Designing a minibinder against SCaMC-2

The target was the calcium-binding mitochondrial carrier protein SCaMC-2 from Pectinidae, possibly a single domain of it.

Target sequence: MGDLMSKKSSGWEGDDRYLQTEFSVMAKDHGGVLSTGQLTKLLMALGFGGDEALTEMLLKGMHKEREDTITLDEYVEALKSHEDVMVKTSKLRVIFGNFDDANEGRVSKSKIKTRLRVMDFEVDDNMLKAIEETDADKDGYVTYEEFLTKHLKNKGFIPK

Starting binder: MTEKEIKRLQLKNLFTFLYLIIPPGKDNKKLRKKLLKKFYKQAKKYGISKKEYKEIVKDILKQ

The two are predicted to dock like this:
Amino acid sequence: MGDLMSKKSSGWEGDDRYLQTEFSVMAKDHGGVLSTGQLTKLLMALGFGGDEALTEMLLKGMHKEREDTITLDEYVEALKSHEDVMVKTSKLRVIFGNFDDANEGRVSKSKIKTRLRVMDFEVDDNMLKAIEETDADKDGYVTYEEFLTKHLKNKGFIPK
Amino acid sequence: MTEKEIKRLQLKNLFTFLYLIIPPGKDNKKLRKKLLKKFYKQAKKYGISKKEYKEIVKDILKQ
Repeated sequence: MGDLMSKKSSGWEGDDRYLQTEFSVMAKDHGGVLSTGQLTKLLMALGFGGDEALTEMLLKGMHKEREDTITLDEYVEALKSHEDVMVKTSKLRVIFGNFDDANEGRVSKSKIKTRLRVMDFEVDDNMLKAIEETDADKDGYVTYEEFLTKHLKNKGFIPK
Repeated sequence: MTEKEIKRLQLKNLFTFLYLIIPPGKDNKKLRKKLLKKFYKQAKKYGISKKEYKEIVKDILKQ
């Protein structure tokens, strides 16, 4: 079902960037599209418990069969059109978004360290090192792509 | 939300962010345990109950 103006308060309120990033991390080694199996893996990785019924519901709404592929635009529209799916897959977006005040898809490492100080949440050098190592290109920022890629690799959803 | 509730949410999100960036493996198990102890200490300070703490940890471990 398509989106209505009245549903803005119950759904995704920001830029599609986080959704686009999610798709792209999973699709980049597969020509920019997902198989239905890869879509299922992505939904599992985003915190939804591997429910094939959810994947079937999304495919039906996109008018797709199991052998079809899913494009970036189809993924974004499907999630925006199904609030239940958007909410159930939102965990990593919410966690990262809490640091991403400017809604740029990235957060400075200095901001993370400032929040540690403000919260009186002391971490040792090994944890500071983990924060530093998440910044793959060493530009002083952690992007949602880097955060998500790290998590997906840690859980085995994409190759190391 | 109250200022107290905002601070509790910020602590939860900060802890979860840190926990999720630690790679799996034996050497990092110790780091994760240390982080959990630090989170519990701060959770008590912000008035997060032991029950709420356990629910947050359980949810993270399901990831």

All structures and binding outcomes here were computed, not measured.

1. Binder Asp59, in helix 3, formed a salt bridge with target Lys91. With D59E, the binder was predicted to bind equally well. The longer glutamate kept the bridge, suggesting that either acid could reach the lysine. The starting design remained the parent sequence.

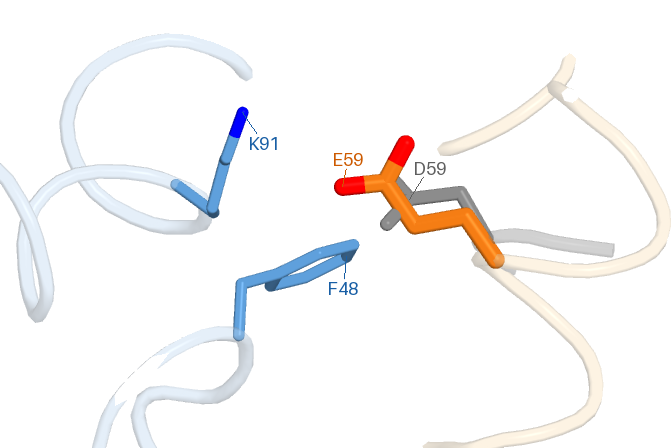
D59E, with the old side chain in gray, the new one in orange and target Phe48 and Lys91 in blue. The close-ups each come from a single predicted structure, whose polar contacts are dashed; the text follows the consensus of the predictions, so the two can differ.

2. F17R and P23M were made together. Binder Phe17, in helix 1, lay against target Ile95, Phe96, Phe99, Ile112 and Phe147, while loop residue Pro23 only grazed target Lys150 and Asn154. Predicted binding deteriorated sharply, and the mutant could not be placed reliably on the target. Burying a charge in that hydrophobic pocket was the likely cause, although neither mutation was tested alone.

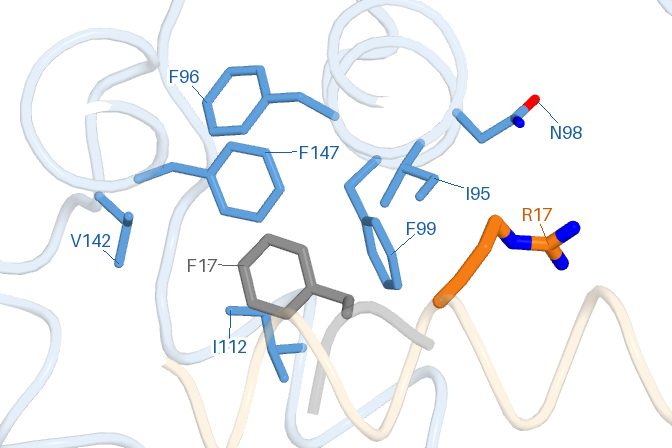
F17R among target Ile95, Phe96, Phe99, Ile112 and Phe147.

3. Binder Leu35, in helix 2, touched target Phe121 and Met127. Introducing L35V left the predicted affinity about the same. Valine reached only Met127, so the Phe121 contact from this position seemed dispensable. The parent sequence kept leucine.

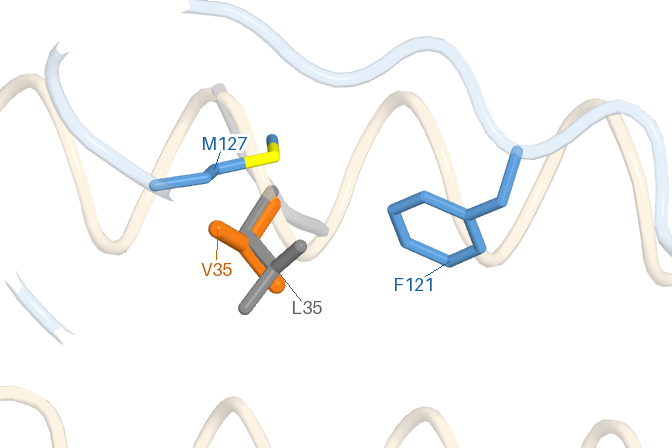
L35V beside target Phe121 and Met127.

4. F17V shrank the binder's pocket residue, and P24R replaced a loop proline resting on target Asn154. This mutant was predicted to engage the target about as tightly as the parent sequence and was not kept. Val17 retained only target Phe99 and Phe147, while Arg24 hydrogen-bonded to the Asn154 backbone but approached the like-charged target Lys155. Either a small hydrophobe sufficed at 17 or the two mutations offset each other.

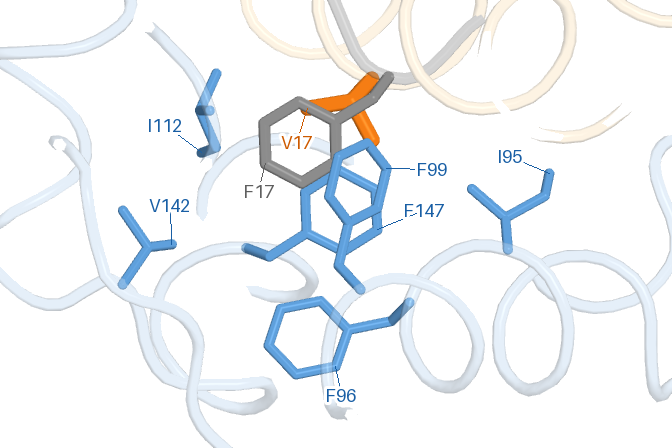
F17V with target Ile95, Phe96, Phe99, Ile112 and Phe147.

5. Y46F removed the hydroxyl from binder Tyr46, in helix 2, which lay against target Met119 and hydrogen-bonded to its backbone. Set against the parent sequence, the mutant was indistinguishable in predicted binding. The ring stayed on Met119, and the lost bond apparently mattered little, though a new salt bridge from binder Lys38 to target Glu122 may have compensated. Tyrosine stayed.

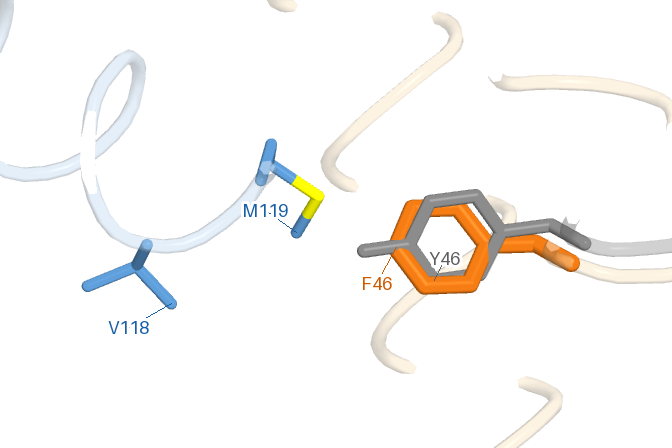
Y46F next to target Val118 and Met119.

6. L35E put an acid where the binder's leucine met target Phe121 and Met127. It left the predicted hold on the target as it was. Glu35 still touched Met127 and came near the like-charged target Asp124, suggesting a position exposed enough to tolerate charge. The mutation was not adopted.

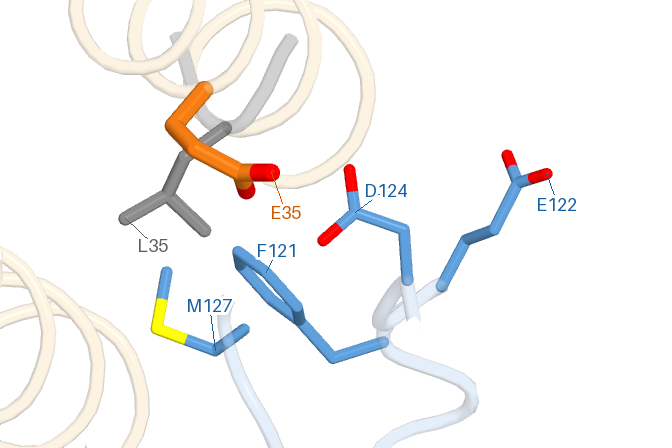
L35E near target Phe121, Glu122, Asp124 and Met127.

7. L18A and L35W changed two binder leucines that shared target Phe121 and Met127; Leu18, in helix 1, also reached target Ile131. With both mutations, the binder was predicted to bind worse, and no dependable bound arrangement emerged. Alanine may have left a cavity, or tryptophan may have crowded the site, but the pair could not distinguish these explanations.

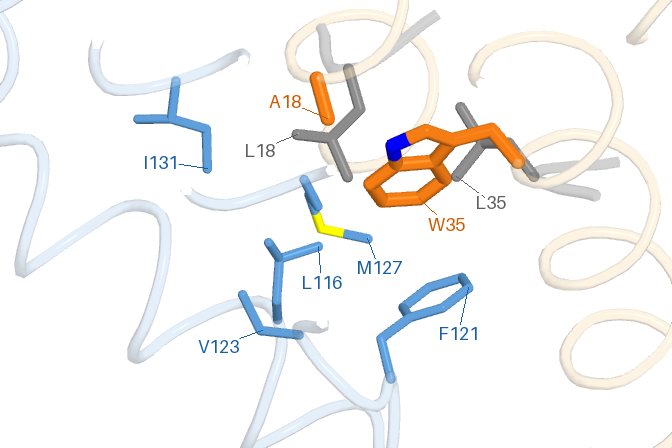
L18A and L35W with target Leu116, Phe121, Val123, Met127 and Ile131.

8. K7A and L14F both fell in helix 1. Binder Lys7 just brushed target Met119, whereas Leu14 nestled among target Phe99, Leu116, Met119 and Phe121. Predicted binding deteriorated. Ala7 made no lasting contact, Phe14 lost Phe121, and binder Leu20 lost its backbone hydrogen bond to target Asn154. The ring may have shifted the helix, though K7A could also have contributed.

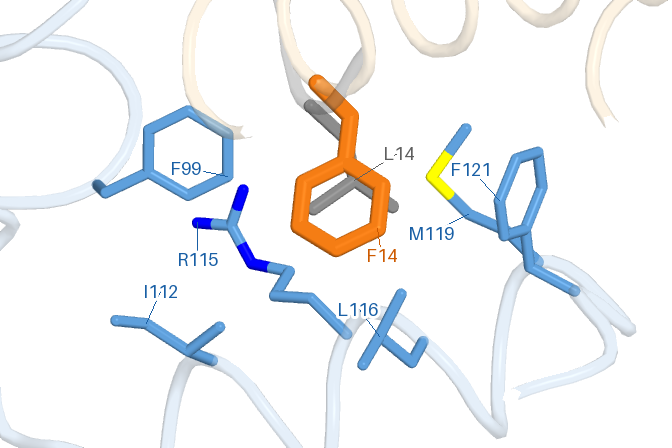
L14F among target Phe99, Leu116, Met119 and Phe121.

9. P23N replaced the binder proline skirting target Lys150 and Asn154, and L31Q replaced a helix 2 leucine lying on target Asn126 and Met127. Introducing both kept the predicted affinity comparable. Asn23 hydrogen-bonded to Asn154 and the Lys150 backbone, while Gln31 had no consistent partner. Polar gains perhaps balanced lost packing, and the parent sequence was unchanged.

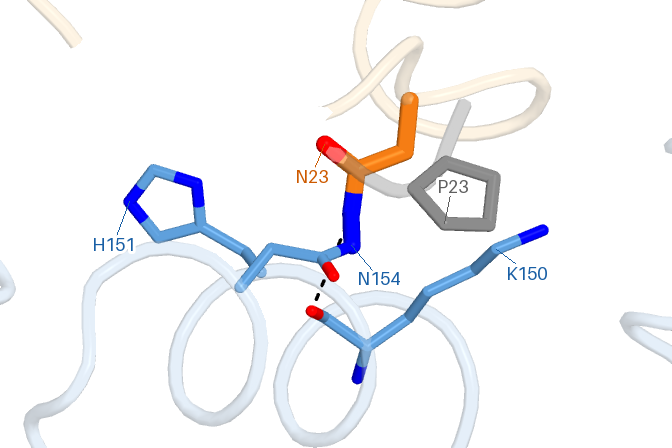
P23N beside target Lys150, His151 and Asn154.

10. L11I and L20I were combined in helix 1. Binder Leu11 touched target Met119 and Phe121, and Leu20 touched target Phe147, with its backbone bonded to Asn154. This mutant was predicted to engage the target more tightly and became the parent sequence. Ile11 kept only Met119, while Ile20 kept both interactions and added target His151. Binder Thr16 also gained target Phe48. Branching close to the backbone may have suited position 20, but this pair alone could not assign the credit.

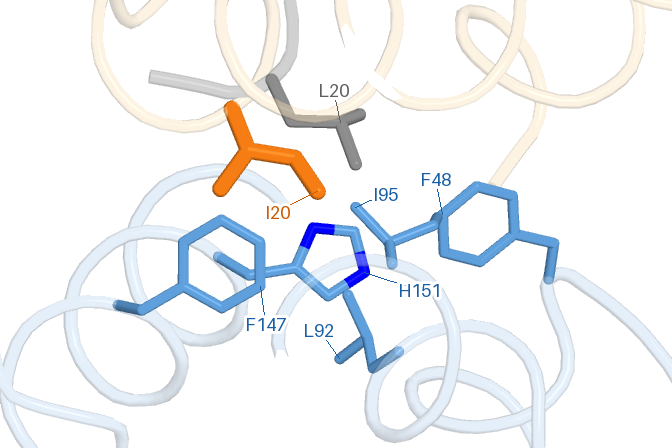
L20I with target Phe48, Leu92, Ile95, Phe147 and His151.

11. I20F enlarged the binder residue on target Phe147 and His151. K38Q removed a helix 2 lysine that touched target Phe121 and Met127 and formed a salt bridge with Glu122. Compared with the parent sequence, predicted binding was inferior. Phe20 reached target Leu92 and Ile95 as well but lost the backbone bond to Asn154, and Gln38 traded the bridge for a hydrogen bond to the Glu122 backbone. Either loss could have outweighed the extra packing.

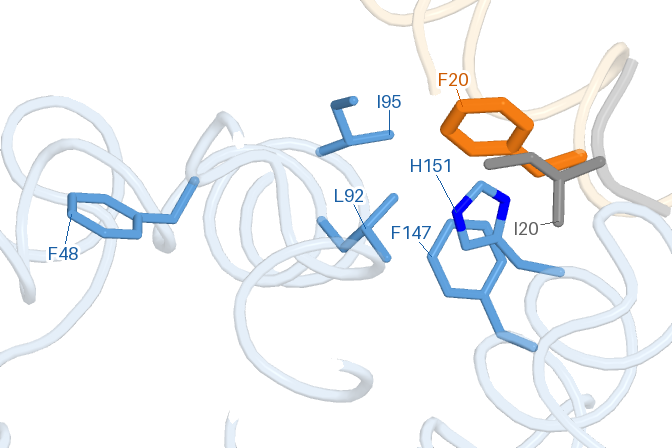
I20F with target Phe48, Leu92, Ile95, Phe147 and His151.

12. D59E was made again, now in a parent sequence whose Asp59 had no persistent target contact. It left the modelled hold essentially unchanged. Glu59 bridged to target Lys91 and touched Phe48, but these presumably exposed contacts seemed to add little, and aspartate stayed.

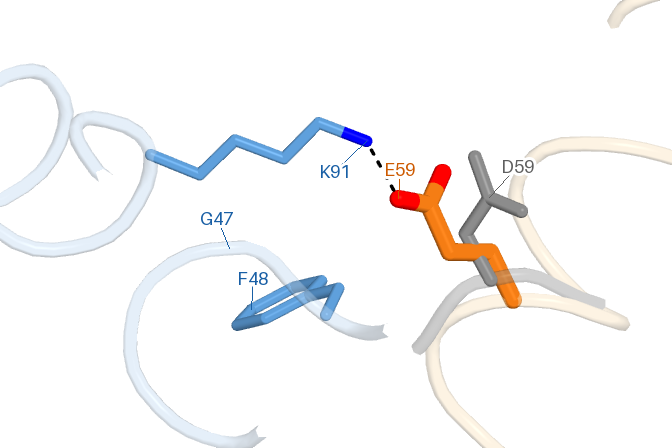
D59E near target Gly47, Phe48 and Lys91.

13. Q10R and T16F altered helix 1, where binder Gln10 touched target Met119 and Thr16 touched target Phe48 and Ile95. With these mutations the binder was predicted to bind better, and both entered the parent sequence. Arg10 lay against target Arg115 despite their like charges. Phe16 kept threonine's partners, and its ring probably covered those hydrophobic side chains more fully, although the two mutations were not separated here.

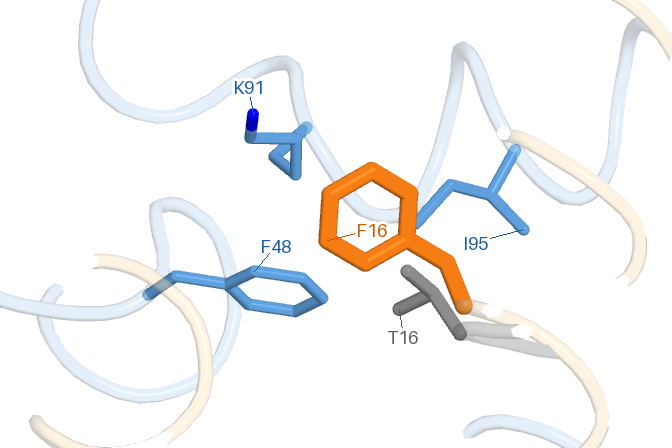
T16F beside target Phe48, Lys91 and Ile95.

14. I20L and D59E came next. Binder Ile20 now touched target Phe48, Phe147 and His151 and had its backbone bond to Asn154, while Asp59 paired with target Lys91. Predicted binding deteriorated greatly. Glu59 kept the salt bridge, but Leu20 lost Phe48 and the Asn154 bond. Since D59E had twice been neutral, suspicion fell on the leucine.

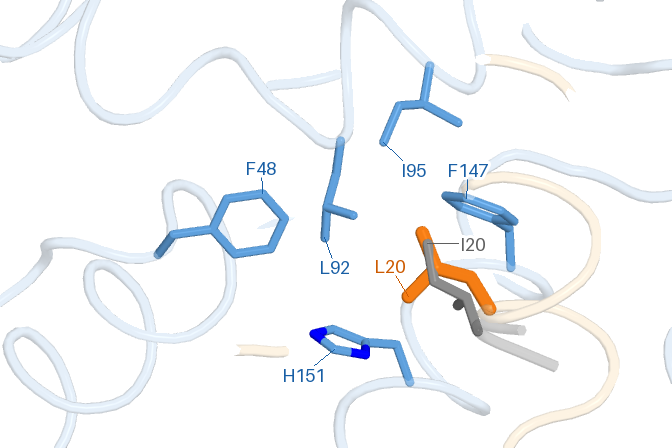
I20L, from the double mutant, with target Phe48, Phe147 and His151.

15. I20L was then made alone, replacing the same binder isoleucine on target Phe48, Phe147 and His151. Introducing it lowered the predicted affinity steeply. Leu20 retained only Phe147 and again lacked the Asn154 bond. This mutation could thus account for the previous drop by itself. Because the two residues are isomers, shape probably mattered more than hydrophobicity.

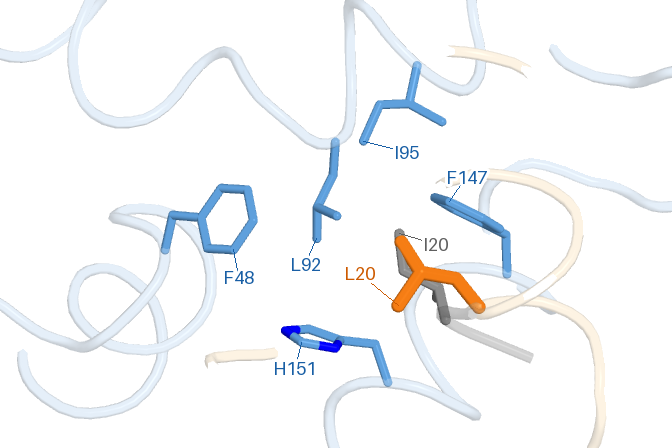
I20L alone, with target Phe48, Phe147 and His151.

16. F17Y added a hydroxyl to the binder ring that sat against target Ile95, Phe99, Ile112 and Phe147. The mutant was predicted to engage the target more tightly and became the parent sequence. Tyr17 kept all those partners except Ile95 and showed no new hydrogen bond, so the contacts did not explain the gain.

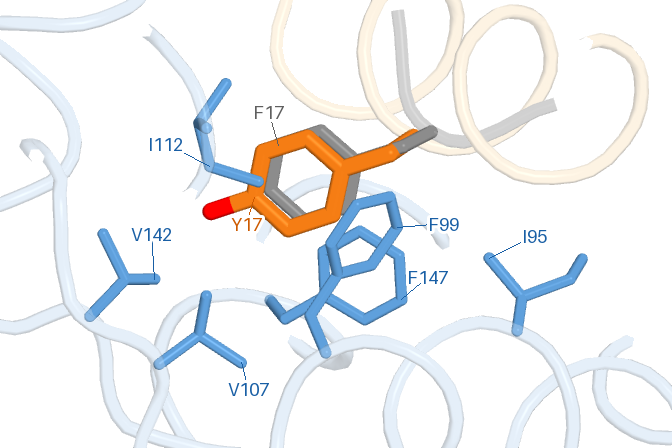
F17Y among target Ile95, Phe99, Val107, Ile112, Val142 and Phe147.

17. F16T restored threonine where the binder's phenylalanine met target Phe48 and Ile95. Set against the parent sequence, the mutant was far inferior in predicted binding. Thr16 touched the same two residues, while binder Arg10 lost target Arg115 and Met119, and Leu14 lost target Phe121. This single mutation showed the importance of Phe16, which probably buried more surface and steadied helix 1.

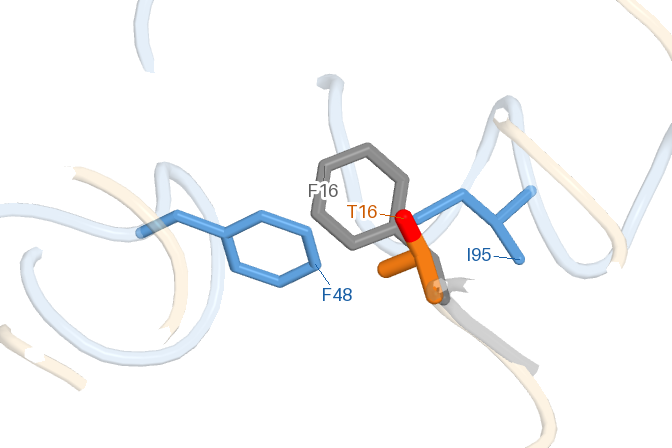
F16T beside target Phe48 and Ile95.

The best design was mutant 16, which carried Q10R, L11I, T16F, F17Y and L20I. It was predicted to bind far better than the starting design, with a confidently modelled interface.

Final binder: MTEKEIKRLRIKNLFFYLYIIIPPGKDNKKLRKKLLKKFYKQAKKYGISKKEYKEIVKDILKQ

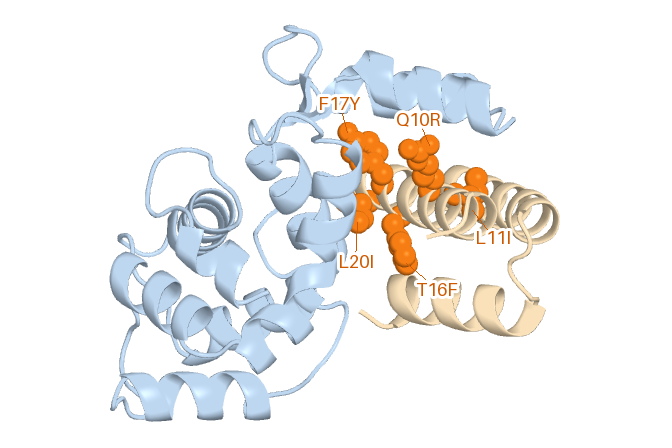
The final complex, with the target pale blue, the binder pale orange and the side chains that differ from the start as orange spheres.

For this target, the predictions favored a closely fitted hydrophobic face on binder helix 1. The best-supported choices were phenylalanine at 16 against target Phe48 and Ile95, tyrosine at 17 among target Phe99, Ile112 and Phe147, and isoleucine at 20 against target Phe147 and His151. Leucines at 14 and 18, flanking target Phe121, seemed worth keeping, though each was changed only in a pair. Binder Arg10 and Ile11, both on target Met119, were carried forward without separate evidence of benefit.

Outside that face, the predictions were more permissive: binder position 35 accepted valine or glutamate, 46 either tyrosine or phenylalanine, and 59 either acid. They argued most clearly against threonine at 16 and leucine at 20 in the improved designs. On the weaker evidence of paired mutations, they also disfavored arginine at 17, phenylalanine at 14 or 20, glutamine at 38, and alanine at 18 combined with tryptophan at 35.